A largely helical surface on LivF, the ATP-binding protein of a high-affinity branched-chain amino acid transporter from Pseudomonadota, mixes nonpolar side chains with many charged ones, most of them acidic. A binder has to cover the nonpolar patches while giving the polar groups partners to replace the water they lose.

The target sequence is: MEQNELNNKILSIDNIYGGYGGVNILNGISLHVKNSEIVVIIGPNGSGKSTTMKSICGLVDINSGSIIFKGKEISNMRTDKITSFKIGYVPQENNIFSSLSVEENLEMGAYSEKKGKYNLKNSIERIYKIFPPLKDKQKQAAINLSGGQRQMVAIGRALMLDPDLLLLDEPTAGLSPKFTQLIFDKIVEINNLGVSILMVEQNAKEALSFADRAYVLVMGKNRFEDTGENLLNSEEIGKMFLGG

The starting binder is a 126-residue nanobody: EVQLVESGGGLVQPGGSLRLSCAASGFTSILRYTIHWVRRAPGKGEELVARIRPRRGKTYYADSVKGRFTISADISKNTAYLQMNSLRVEDTAVYYCARSYFFVPGSTSLSNIDHWGQGTLVTVSS

All structures and binding outcomes here are computed, not measured. Residues are numbered sequentially along each chain rather than by an antibody scheme. Each round makes substitutions in the template, the best nanobody so far, whose binding loops are CDR1, CDR2 and CDR3.

## Round 1: L31Y

If L31Y goes ahead, the template is predicted to remain by far the better binder. In CDR1, L31 rests against target V188 and N192. With tyrosine there, the nanobody cannot be placed reliably, so there are no new contacts to compare. The larger ring may simply not fit. Leucine stays.

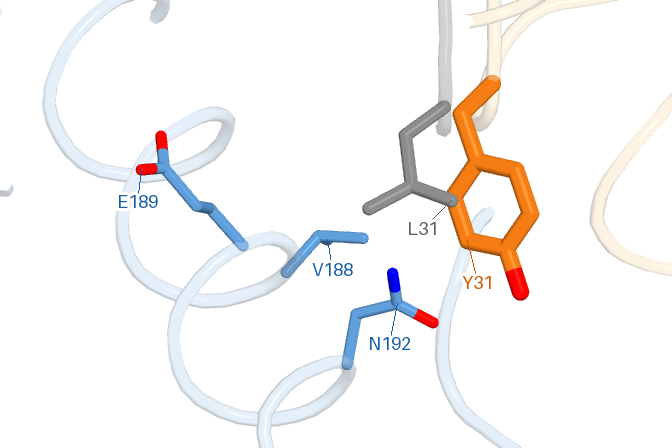
L31Y is shown near target V188, E189 and N192, with the old side chain gray, the new one orange and target residues blue. These views use one predicted model apiece and draw its polar contacts as dashes; the text follows the consensus of the predictions, so the two can differ.

## Round 2: Y101L, F103W, V104S

What Y101L, F103W and V104S do to predicted binding is strengthen it greatly. In CDR3, L101 keeps the tyrosine's contact with target E206. W103 only grazes target E229 and N233, where F103 lay against E229, and S104 gives up the valine's contact with N233.

These thinner contacts do not explain the gain. Binder R32 forms a new salt bridge with target E206, so the benefit may be indirect, but no single substitution can be credited. All three enter the template.

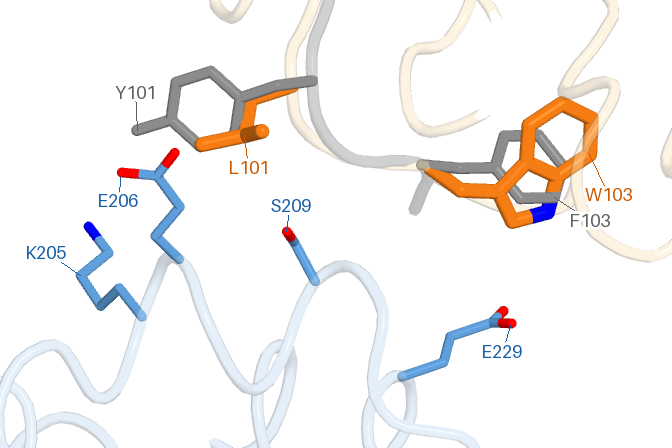
Y101L and F103W are shown with target K205, E206, S209 and E229.

## Round 3: R53K, R55H, F102G

Here's the takeaway for R53K, R55H and F102G: predicted binding holds about steady. In CDR2, K53 preserves the hydrogen bond to the backbone of target S209. H55 retains target V188 and N191 and adds N192, but loses the arginine's I38 contact, F210 backbone bond and D212 salt bridge.

Glycine removes most of F102's packing against target K205, S209 and L232. Elsewhere, binder W103 settles against target E229, and binder Y33 loses its bond to target D185. The contacts do not explain why these losses cost so little. The template is unchanged.

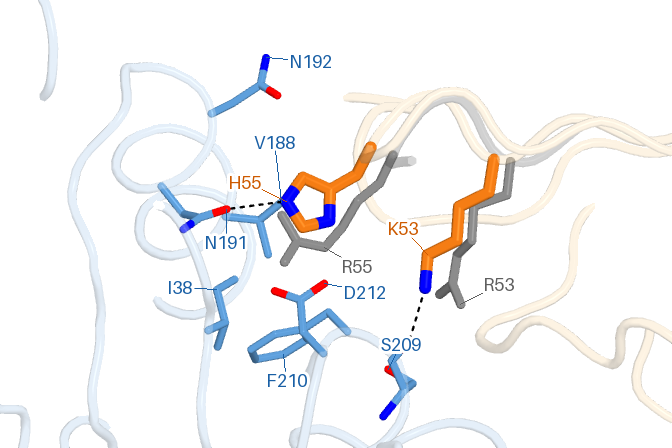
R55H and R53K are shown with target V188, N191, S209, F210 and D212.

## Round 4: Y33N

For Y33N, predicted binding deteriorates relative to the template. This CDR1 tyrosine hydrogen-bonds to target Q181 and D185, whereas asparagine finds no lasting partner. It is also polar, but probably too short to span the gap. Y33 is kept.

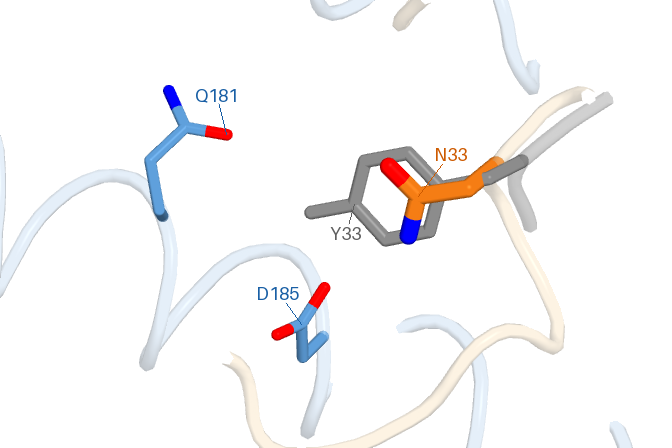
Y33N is shown with target Q181 and D185.

## Round 5: T28H, F102G, P105S

The predicted affinity of the T28H, F102G and P105S variant comes out behind the template's. In CDR1, H28 trades a hydrogen bond to target D185 for one to E189 and reaches L182. In CDR3, S105 replaces proline's packing against target E229 with backbone and side-chain hydrogen bonds.

Meanwhile, G102 again sheds the ring's contacts, and binder Y33 loses its bond to target D185. These losses may outweigh the gains here, although round 3 tolerates both in other company. None of the substitutions is carried forward.

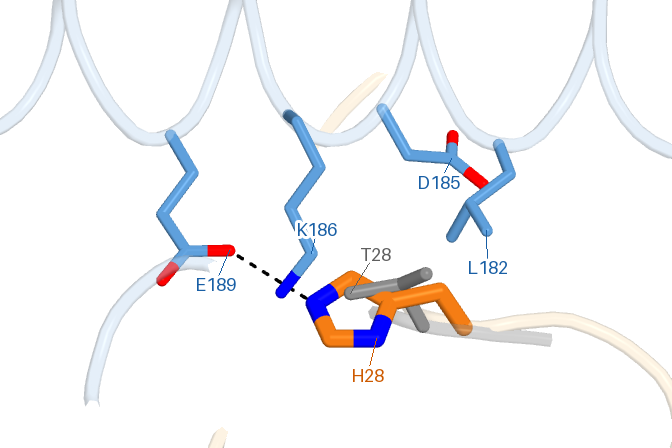
T28H is shown with target L182, D185, K186 and E189.

## Round 6: K58R, R99N, F102W

If K58R, R99N and F102W go ahead, the template is expected to be much the stronger binder. R58 in CDR2 maintains the salt bridge to target E229, and N99 in CDR3 loses only a faint contact with target Q181. W102 holds target L232 but lets go of K205 and S209.

CDR1 changes too: R32 gains target F210 but loses its E206 salt bridge, while T28's packing and Y33's hydrogen bond with target D185 disappear. Altering CDR3 may disturb the neighboring loop, though the responsible substitution is unclear. The template stands.

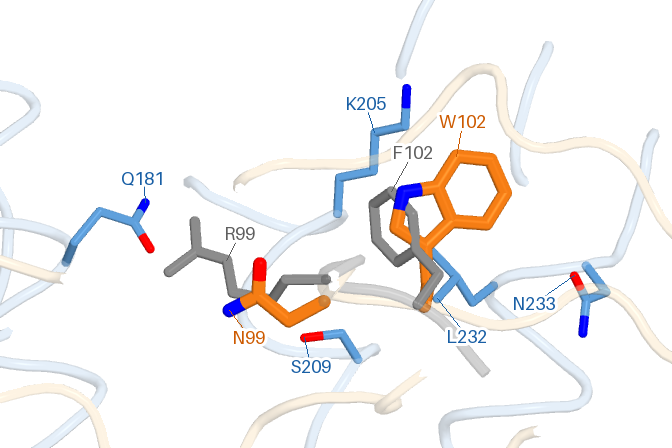
F102W and R99N are shown with target Q181, K205, S209, L232 and N233.

## Round 7: R53K, R55H, S104I

Together, R53K, R55H and S104I leave modelled binding about as it is. K53 again bonds to the backbone of target S209, and H55 keeps target I38, V188 and N191, adding N192 but losing F210 and D212. I104 merely brushes target N233. Binder Y33 loses its bond to target D185, and binder F102 its contact with target K205.

A second even result suggests that the salt bridge from position 55 is dispensable. The template is retained.

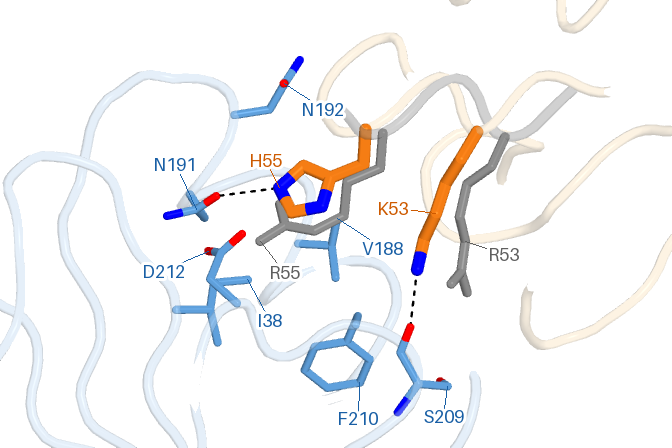
R55H and R53K are shown with target I38, V188, N191, N192, S209 and D212.

## Round 8: F27I, T28I, R32K

The takeaway for F27I, T28I and R32K is that predicted binding deteriorates. I27 loses a marginal contact with target D185, and I28, lacking a hydroxyl, loses the hydrogen bond to that residue. K32 preserves the salt bridges to target D185 and E206 and adds F210, but drops the bond to Q181's backbone. Binder R55 also leaves target V188.

Since the salt bridges survive, the missing hydrogen bonds are a plausible cause. All three CDR1 substitutions are discarded.

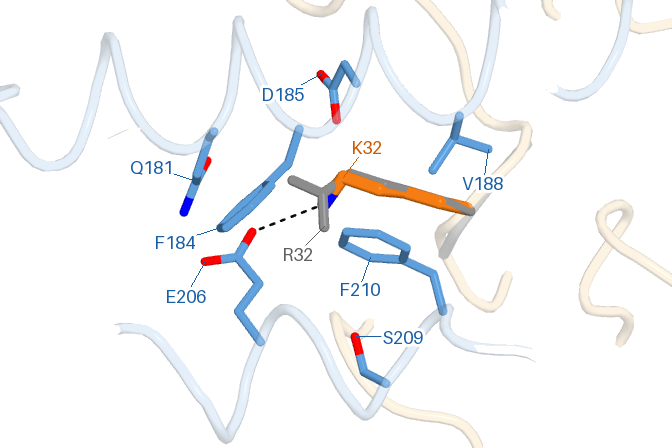
R32K is shown with target Q181, F184, D185, V188, E206 and F210.

## Round 9: S29T, R55H, P105S

With S29T, R55H and P105S, computed binding improves on the template. T29 in CDR1 leans on target D185, where serine had no stable contact. H55 keeps only target V188 and the N191 hydrogen bond. S105 bonds to target E229 through its hydroxyl and its backbone NH, donors that proline lacks.

Binder K58 loses its salt bridge to target E229, and binder F102 its contact with target K205. Serine's fit to the carboxylate may more than compensate, but its effect is not isolated. All three join the template.

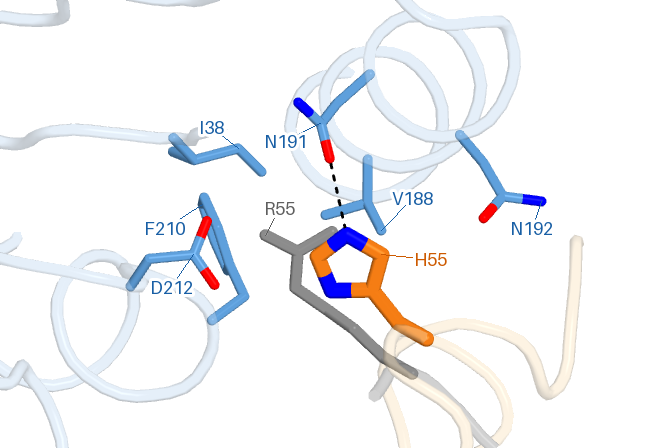
R55H is shown with target I38, V188, N191, F210 and D212.

## Round 10: T29S

The predicted affinity of the T29S variant comes out roughly even with the template's. Serine only skims target D185, while binder H55 picks up target N192. This reversion suggests that threonine's methyl matters little, and that the previous gain owes more to R55H, P105S or both. T29 stays.

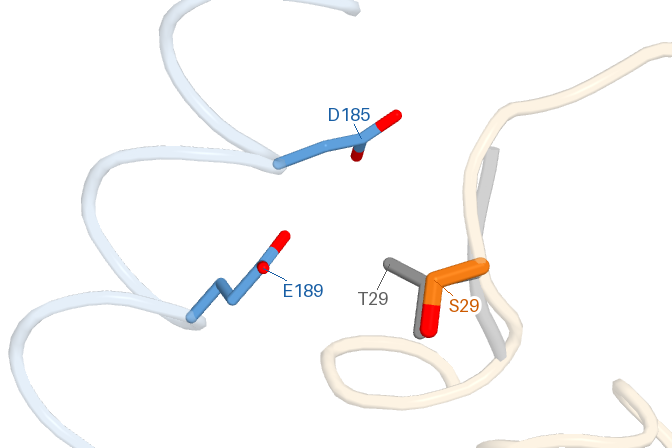
T29S is shown with target D185 and E189.

## Round 11: R53L, H55Y, S105P

If R53L, H55Y and S105P go ahead, the template is predicted to be the better binder. Leucine cannot supply R53's hydrogen bond to the backbone of target S209. Y55 still meets target V188 and bonds to N191, and it adds F210.

Proline forfeits the hydrogen bonds to target E229, although binder K58 regains its salt bridge there and binder F102 recovers target K205. The bonds lost at 53 and 105 offer a likely, though unseparated, explanation. The variant is dropped.

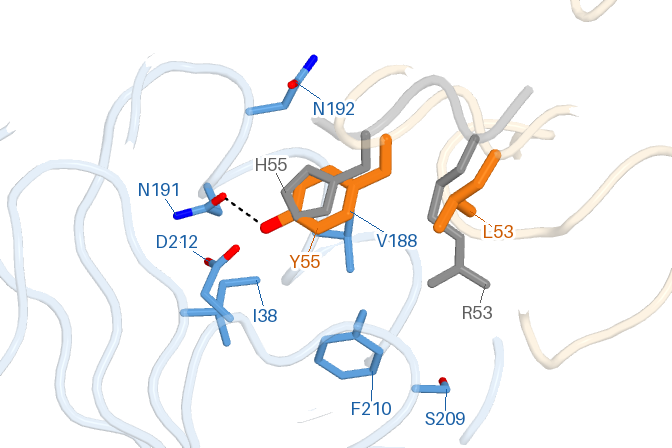
H55Y and R53L are shown with target V188, N191, S209 and F210.

## Round 12: R32M

What R32M does to predicted binding is weaken it severely. R32 lies along target F184, D185 and V188, bonds to Q181's backbone and forms salt bridges with D185 and E206. Methionine offers packing against target F184, D185 and F210 but none of the polar links.

Binder H55 also loses its bond to target N191, and binder L101 its contact with target E206. Nonpolar bulk alone appears inadequate between these carboxylates, and R32 remains.

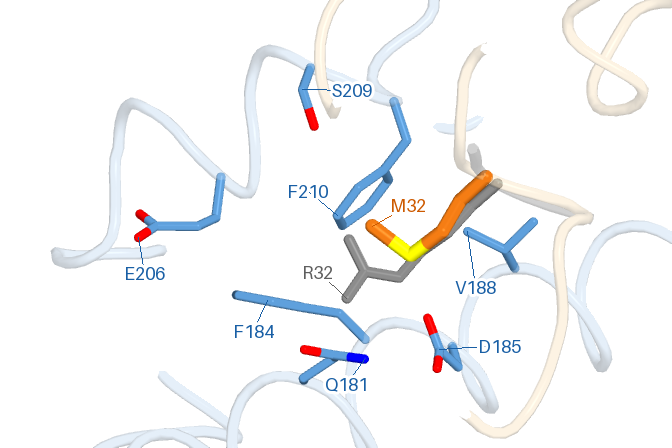
R32M is shown with target Q181, F184, D185, V188, E206 and F210.

## Round 13: T28H

Here's the takeaway for T28H: predicted binding improves. Threonine contacts target L182 and hydrogen-bonds to D185. Histidine gives up that bond but still touches both residues, lies against target K186 and hydrogen-bonds to K186 and E189.

Its ring can both donate and accept hydrogen bonds, which may suit these oppositely charged neighbors. The setback in round 5 therefore probably reflects the accompanying substitutions or the earlier template. H28 is adopted.

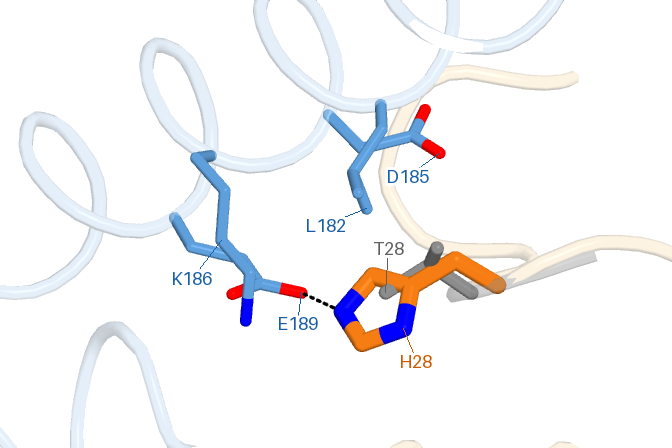
T28H is shown with target L182, D185, K186 and E189.

## Round 14: R32L

For R32L, predicted binding deteriorates sharply relative to the template. Leucine reaches target F184, V188 and F210 but loses arginine's hydrogen bonds to Q181 and salt bridge to D185. The nanobody shifts, pulling its L31 off target E189 and N192 and breaking the bond from its Y33 to target Q181. As with methionine, the wider losses suggest that arginine anchors the pose. R32 is kept.

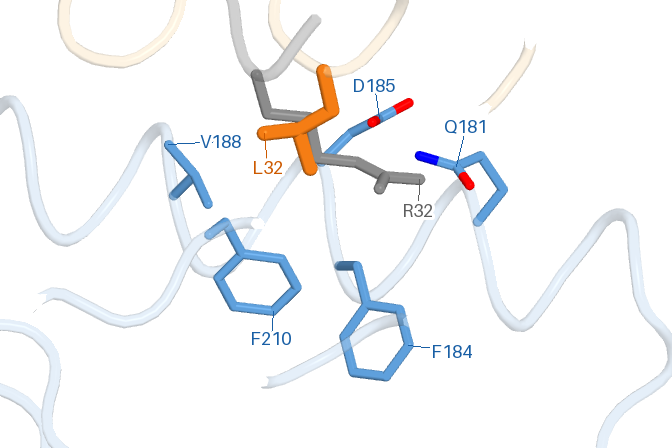
R32L is shown with target Q181, F184, D185, V188 and F210.

## The resulting design

The best design carries T28H, S29T, R55H, Y101L, F103W, V104S and P105S. It is predicted to bind far better than the starting nanobody, with a confidently modelled interface.

Its sequence is: EVQLVESGGGLVQPGGSLRLSCAASGFHTILRYTIHWVRRAPGKGEELVARIRPHRGKTYYADSVKGRFTISADISKNTAYLQMNSLRVEDTAVYYCARSLFWSSGSTSLSNIDHWGQGTLVTVSS

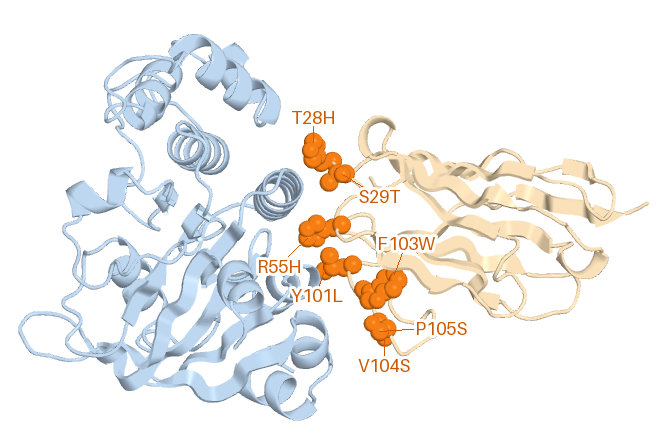
The final complex shows the target in pale blue and the binder in pale orange, with side chains that differ from the start as orange spheres.

## What LivF asks of a binder

The predictions favor a CDR1 fitted to the target helix from Q181 to N192. Arginine at binder position 32 supplies charge, hydrogen bonds and packing together. Around it, the models prefer histidine at 28 for target K186 and E189, leucine at 31 against target V188, and tyrosine's long polar reach at 33.

In CDR2, they accept arginine or lysine at 53 as a donor to the backbone of target S209, and arginine or histidine at 55 to bond with target N191. Binder R56, never varied, pairs with target D212. In CDR3, they favor L101, W103 and S104 as a set, with F102 against target L232 and probably a small hydrogen-bond donor at 105 for target E229.

The clearest predicted penalties come from nonpolar replacements at 32, tyrosine at 31 and the shorter asparagine at 33. Lysine at 32, leucine at 53 and tryptophan at 102 also merit caution, though each is tested only alongside other substitutions.